# Substitutions in an antibody Fv against an RCK C-terminal domain-containing protein

The target was an RCK C-terminal domain-containing protein from Candidatus Bathyarchaeota archaeon.

Target sequence: MVLRDIEPHPVLNLAIKAAEETVAQACVTEGSPLVGKTLKEARVQDNTGMWVQVIKRGGKTLRPKGDSRIQNGDVLIASGYSKGVESFKKLASPEQTCQIEE

Starting Fv, numbered sequentially along each chain: VH: QVQLQQSGAEVKKPGESLKISCEASGYRFTSFYIGWVRQMPGKGLEWMGIIDPKKLETRYSPPFQGQVTITADRSITTAYLEWSSLKASDTAMYYCARGFPYGFFNKGNPWGQGTLVTVSS VL: DIQMTQSPDSLAVSLGERATINCESSQTLTEDDDEDNYLAWYQQKPGQPPKLLISWADFKASGVPDRFSGSGSGTSFTLTISSLQAEDVAVYYCQQFLKYTYTFGQGTRLEIK

Modelled complex:
């Protein structure tokens, strides 16, 4: 079932299990290797096990397409395995934690 | 693997109460929504409502507001659909389905196998 | 509330031929100047729950054969099966996900001629 207008849940760190499917979000900061890459080039799923489902940019919700370019300030919302959450967040914001309303 | 297991078929009389269940496994229950869909015999799909299992908040499609109650129990990762007083017109197949917050999945979400509810005198 | 109307109600198509199913919404399924359409297509075979085929009007879900495609925008959308196979016999539903009511179309039954 496909739903809209429902905010993503916060990622819970204490209940995370290695193979458990979850949803996480990460903000893309200026120092991120993702900036300027397409989703195809970034290979987020291959590198983290998380699959980007939504990009939030400037208050809008964008469908991620393979040729969509990732920008500084994007919030990436992904599903995948819980053990991939930290590498996903680090890929998006490698130098410092960014604050996202969860 | 991700599964939604629904409770078994029910045969009831008008005026009786009923609570059917949808037990989720293989994923973090509070990270996804659970929706309920009705399919009357020979008819199409009707969205009934959803529950956010983290916040325990619900939204109902207008025809179902006040007609059913959707709840969840996080300790046993189970969502419920409940009638306080069944009508013959409640005879239908009922599906639960997992919903992704914030829009679209390209890998699809699981549906339960369905619970057939028959209400007759 | 957004009403979703499918046409035709039923359709018979020969194996290997193109099948086309239409869906009309009572209002635009985009938000402001957004190009993305909040429309999904489902396939339901007898005795089974529905299966997602297409989301965002034109994006195939994982595992969906290449012969399935979606198109359209605004209020008018189309599901196309380019070369009908026997396993494609099913009822097909469109669904809007722009508003919280998540309205389905009435369904289109597809059969082999």

All structures and all gains or losses in binding were computed, and none was checked by experiment.

## Round 1: heavy G103 to S, light L98 to Y

The substitutions were G to S at heavy position 103 and L to Y at light position 98. The starting Fv had no reliable placement on the target, so the old contacts were unknown. The predicted effect was negative, and the parent sequence stayed. The variant's placement was also uncertain, leaving the result unexplained.

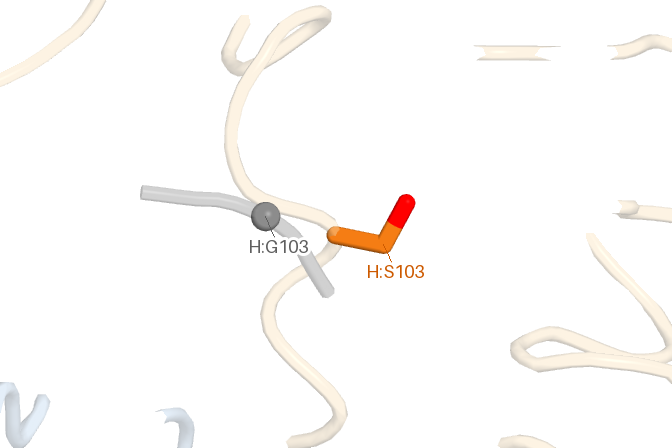
Heavy G to S at position 103, with the old side chain gray and the new orange; target residues, otherwise blue, are too distant to appear. Throughout, dashed lines are the polar contacts of just the one model drawn; the description keeps to bonds found in a majority of the models.

## Round 2: heavy Y102 to L, light F97 to D

This round paired Y to L at heavy position 102 with F to D at light position 97, replacing aromatic residues of unknown contacts in CDR-H3 and CDR-L3. The pair underperformed in silico and was dropped. No dependable model showed which substitution mattered.

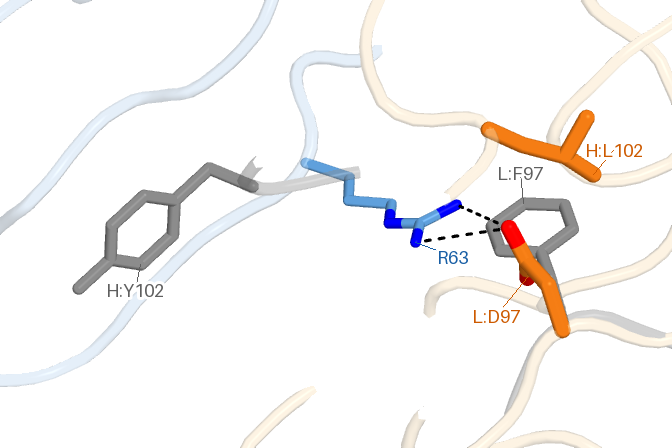
Heavy Y to L at position 102 and light F to D at position 97, with target R63.

## Round 3: heavy Y102 to W

The only substitution was Y to W at heavy position 102, whose contacts were still undefined. The variant was predicted to bind worse and was not kept. Tryptophan is bulkier and lacks tyrosine's hydroxyl, but the pose was too uncertain to implicate either difference.

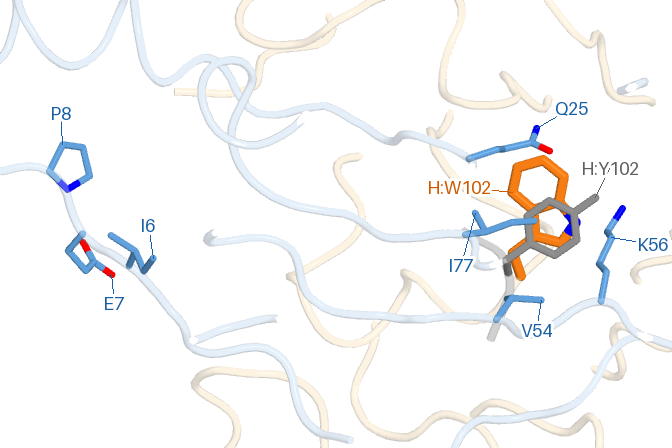
Heavy Y to W at position 102, with target residues including Q25, V54 and I77.

## Round 4: heavy F100 to L, heavy G103 to Y

CDR-H3 received F to L at heavy position 100 and G to Y at heavy position 103, neither with known partners. The predicted effect was negative, so the parent sequence stood. Both replacements of this glycine had fared poorly, perhaps through lost flexibility, but neither was tested alone or gave a trustworthy complex.

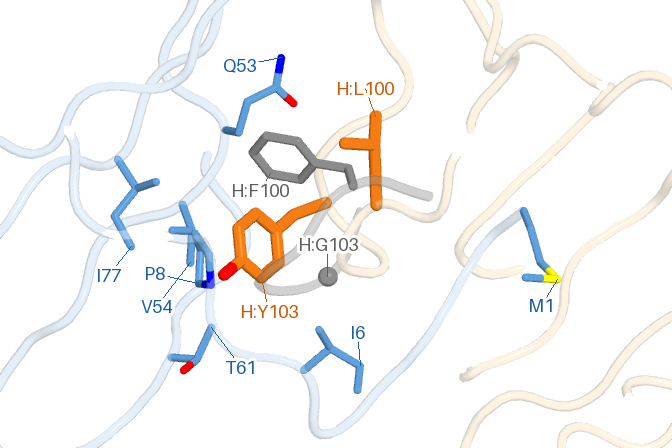
Heavy F to L at position 100 and G to Y at position 103, with target residues including Q53, V54 and I77.

## Round 5: heavy F32 to V, light Q95 to N

F to V at heavy position 32 and Q to N at light position 95 shortened side chains whose contacts could not be assigned. The variant underperformed in silico and was set aside. Its binding mode remained unresolved, as did the cause.

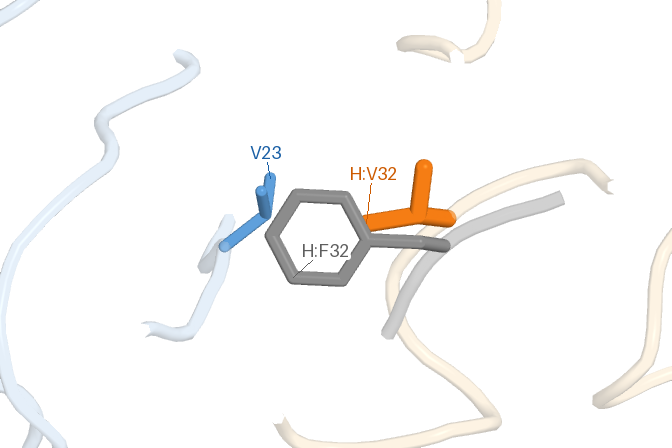
Heavy F to V at position 32, with target V23.

## Round 6: heavy F32 to K, heavy Y102 to W

F to K at heavy position 32 accompanied Y to W at heavy position 102, again without known contacts. This combination was predicted to bind worse and was discarded. It yielded no reliable structure, and since the tryptophan had been unfavorable alone, the lysine's share was unclear.

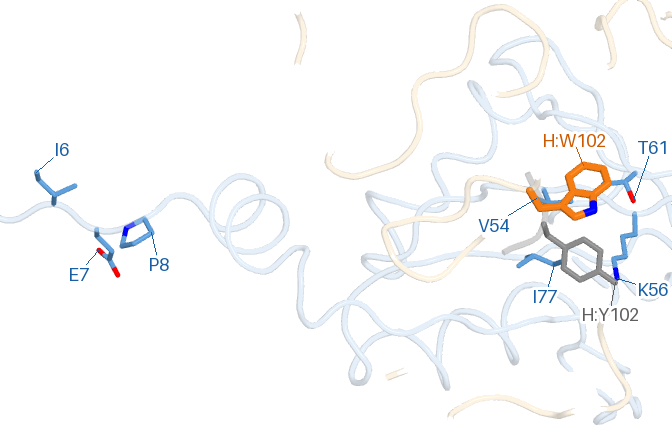
Heavy Y to W at position 102, with target residues including V54, K56 and I77.

## Round 7: light T30 to V, light D36 to N

CDR-L1 took T to V at light position 30 and D to N at light position 36, where the old contacts were unknown. The variant outperformed the starting Fv in silico and became the parent sequence.

The complex could now be modelled with confidence. Light N36 hydrogen-bonded to the backbone of target T61, while light V30 made no consistent target contact. Unlike a charged aspartate, asparagine can donate a side-chain hydrogen bond, which may have helped anchor the loop. An effect of the valine on loop shape could not be excluded.

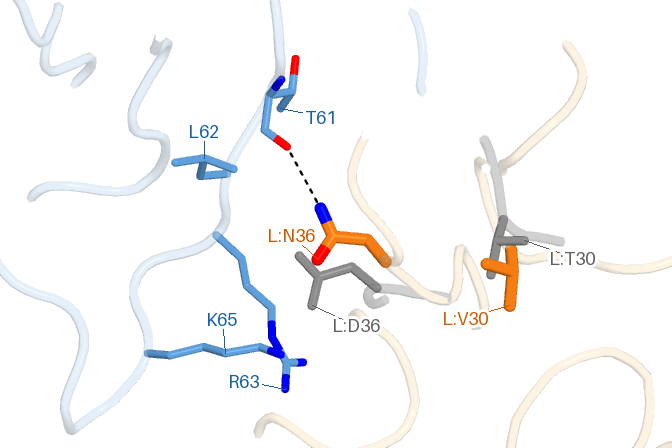
Light T to V at position 30 and D to N at position 36, with target T61, L62, R63 and K65.

## Round 8: heavy F32 to L, heavy K54 to S

The substitutions were F to L at heavy position 32, which had rested against target V23, and K to S at heavy position 54, which had lain against target H9. The predicted effect was strongly negative, and neither was kept.

The Fv could no longer be placed reliably. Leucine may have covered the valine less well than a flat ring, and serine may have been too short to reach the histidine.

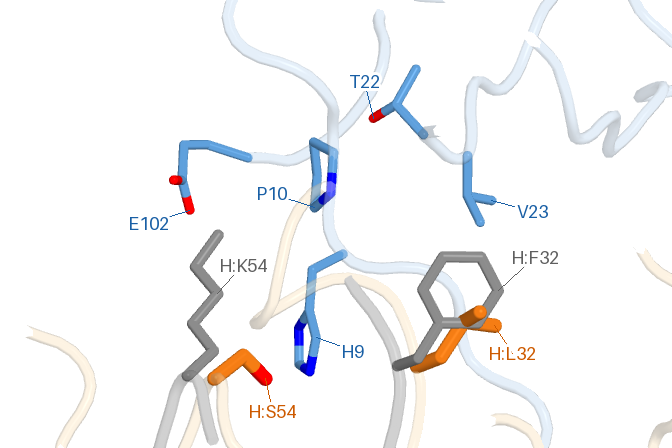
Heavy F to L at position 32 and K to S at position 54, with target residues including H9, T22 and V23.

## Round 9: light F97 to D

F to D at light position 97 was tried alone, removing a ring that had packed against target V2 and L3. The variant was predicted to bind better and became the parent sequence.

Light D97 had no stable target partner, but the pose shifted. Heavy Y33, W47 and D52 lost contacts with target L3, M1 and H9, respectively. Heavy Y102 gained a hydrogen bond to target Q25, and light D34 settled against target K60. Releasing the target's N-terminus probably let the Fv sit better on its strands. The different outcome in round 2 could have reflected the accompanying heavy L102 or the earlier parent sequence.

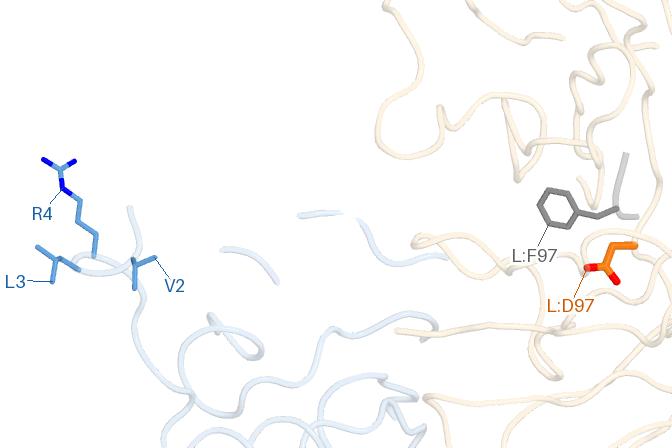
Light F to D at position 97, with target V2, L3 and R4.

## Round 10: heavy Y27 to N, heavy F100 to M

Y to N at heavy position 27 removed a ring lying against target E21, and F to M at heavy position 100 removed one against target V23 and Q53. The pair underperformed by a wide margin in silico and was dropped.

No dependable pose remained. A small amide and a flexible thioether probably could not replace the broad, rigid aromatic surfaces, although their separate costs were unknown.

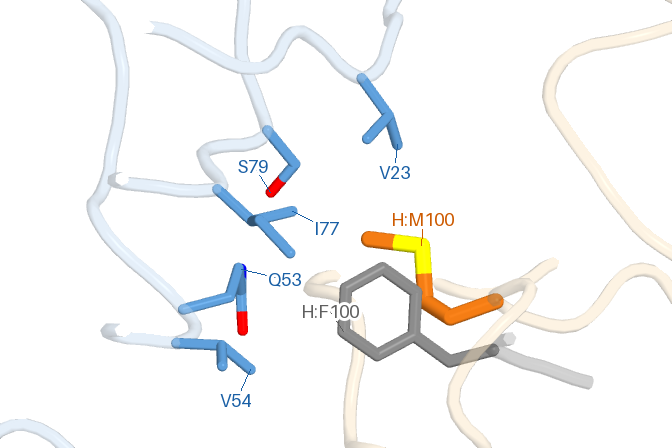
Heavy F to M at position 100, with target residues including V23, Q53 and I77.

## Round 11: heavy Y102 to L, light D58 to W

This round combined Y to L at heavy position 102 with D to W at light position 58. The tyrosine had packed against target Q25 and I77 and hydrogen-bonded to Q25, while the aspartate had formed a salt bridge with target R63. Binding was predicted to be much worse, so the parent sequence stayed.

The new contacts could not be resolved. Leucine lacks a hydroxyl and tryptophan lacks a charge, so either lost polar interaction could have contributed.

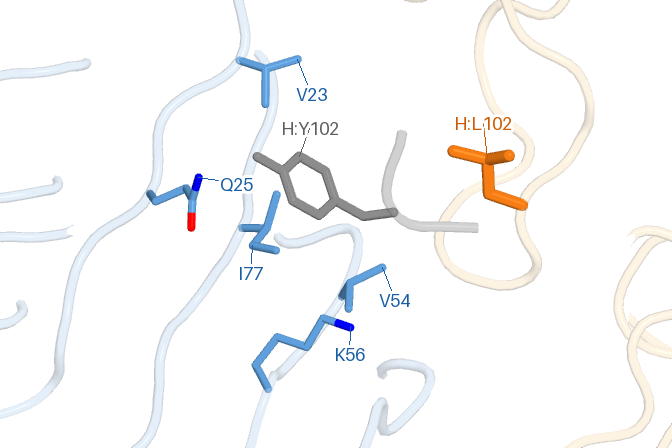
Heavy Y to L at position 102, with target residues including V23, Q25 and I77.

## Round 12: heavy G26 to P, heavy K55 to Y

G to P at heavy position 26 came with K to Y at heavy position 55. The glycine had shared a backbone-to-backbone hydrogen bond with target E21, and the lysine had made no persistent contact. The predicted effect was negative, and both were discarded.

Heavy P26 only grazed target E21, and heavy Y55 only brushed target E101 and E102. Proline restricts the backbone and has no amide hydrogen, which plausibly cost the hydrogen bond, with little in return from the tyrosine.

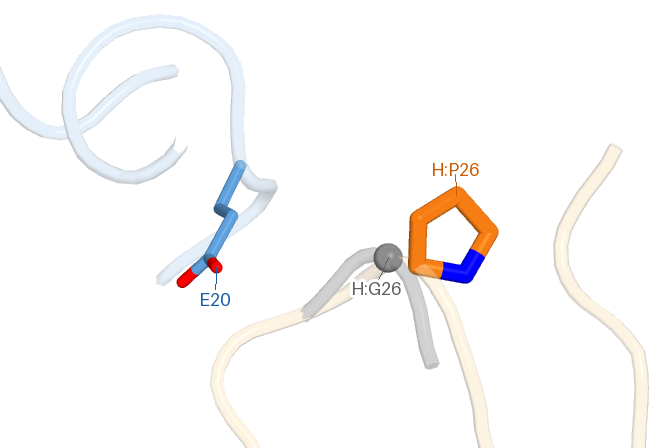
Heavy G to P at position 26, with target E20.

## Round 13: heavy S31 to A, heavy F105 to L

The substitutions were S to A at heavy position 31, which had contacted target V23, and F to L at heavy position 105, which had covered target Q53 and S79. Together they outperformed the parent sequence in silico and were carried forward.

Heavy A31 still met target V23, and heavy L105 retained only target Q53. Heavy F32 gained packing against target E21 and T22, as did heavy Y102 against target V23, while light D34 left target K60. Alanine may have suited the nonpolar valine, and the smaller side chains may have let nearby rings settle closer. Neither substitution was isolated.

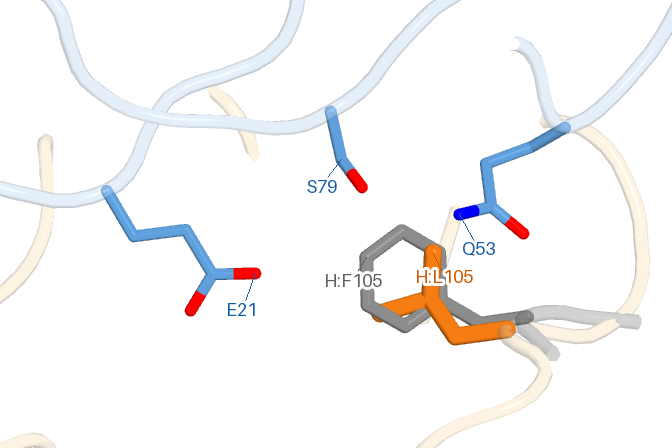
Heavy F to L at position 105, with target E21, Q53 and S79.

## Round 14: heavy P101 to F, heavy Y102 to L

P to F at heavy position 101 was paired with Y to L at heavy position 102. The proline had lacked a steady partner, whereas the tyrosine had packed against target V23, Q25 and I77 and hydrogen-bonded to Q25. The variant was predicted to bind far worse and was not kept.

In a shifted pose, heavy F101 met target K56, but heavy L102 held no lasting contact, and heavy L105 and N106 lost interactions with target Q53. New packing by light D34 on target K60 and light W56 on target V54 and P64 apparently did not compensate. Losing the proline's rigidity, the tyrosine's anchoring or both probably displaced CDR-H3.

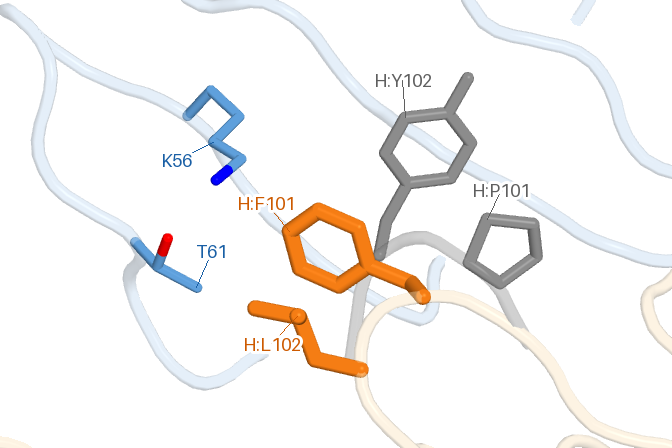
Heavy P to F at position 101 and Y to L at position 102, with target K56 and T61.

## Round 15: light D34 to V, light F59 to R

D to V at light position 34 and F to R at light position 59 replaced residues that had only skimmed target T61 and R63, respectively. The predicted effect was positive, and both were kept.

Light V34 made no steady contact, and light R59 remained marginal to target R63. However, light D32 gained packing against target K60 and a hydrogen bond to the target T61 backbone, and light D33 met target L62. Heavy Y102 lost its packing against target Q25 but kept the hydrogen bond. The benefit seemed indirect, perhaps from a rearrangement of the acidic CDR-L1, and could not be assigned to either substitution.

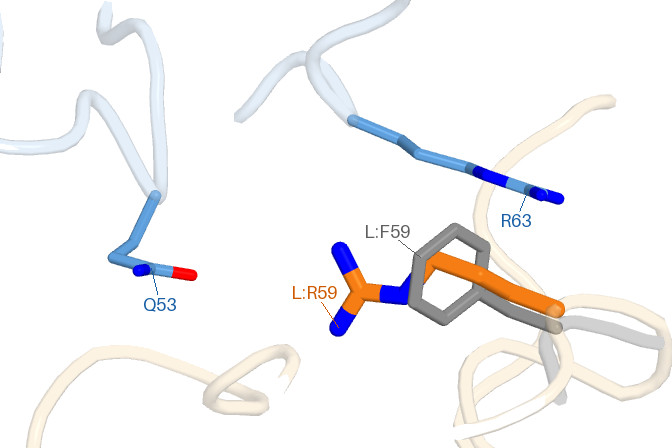
Light F to R at position 59, with target Q53 and R63.

## The final design

The round 15 variant was the best overall, with a confidently modelled interface and far better predicted binding than the start. It carried heavy A31 and L105 and light V30, V34, N36, R59 and D97.

Final sequence: VH: QVQLQQSGAEVKKPGESLKISCEASGYRFTAFYIGWVRQMPGKGLEWMGIIDPKKLETRYSPPFQGQVTITADRSITTAYLEWSSLKASDTAMYYCARGFPYGFLNKGNPWGQGTLVTVSS VL: DIQMTQSPDSLAVSLGERATINCESSQTLVEDDVENNYLAWYQQKPGQPPKLLISWADRKASGVPDRFSGSGSGTSFTLTISSLQAEDVAVYYCQQDLKYTYTFGQGTRLEIK

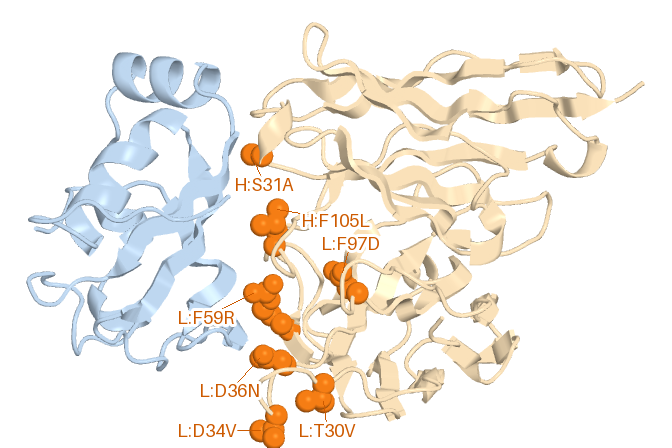
The final complex, with the target pale blue, the binder pale orange and side chains that differ from the start as orange spheres.

## What this target wants from a binder

The predictions favored aromatic rings over the target's strands: heavy Y27 against target E21, heavy F32 across target E21 to V23, heavy F100 against target V23 and Q53, and heavy Y102 against target V23 and I77, with a hydrogen bond to target Q25. Smaller nonpolar residues suited heavy positions 31 and 105.

Polar contacts completed the modelled interface. Target E21 took backbone hydrogen bonds from heavy G26 and R28 and a salt bridge from heavy R98. Asparagine served at heavy 106, bonding to target Q53, and at light 36, bonding to the backbone of target T61 and R63. Acidic light E35 and D58 paired with target K65 and R63, and basic heavy K55 with target E101.

The predictions disfavored phenylalanine at light 97, which had engaged the target's N-terminus. Mostly on evidence from paired substitutions, they also argued against replacing those heavy-chain rings or heavy P101, putting proline at heavy 26, shortening heavy K54, or removing the charge at light 58.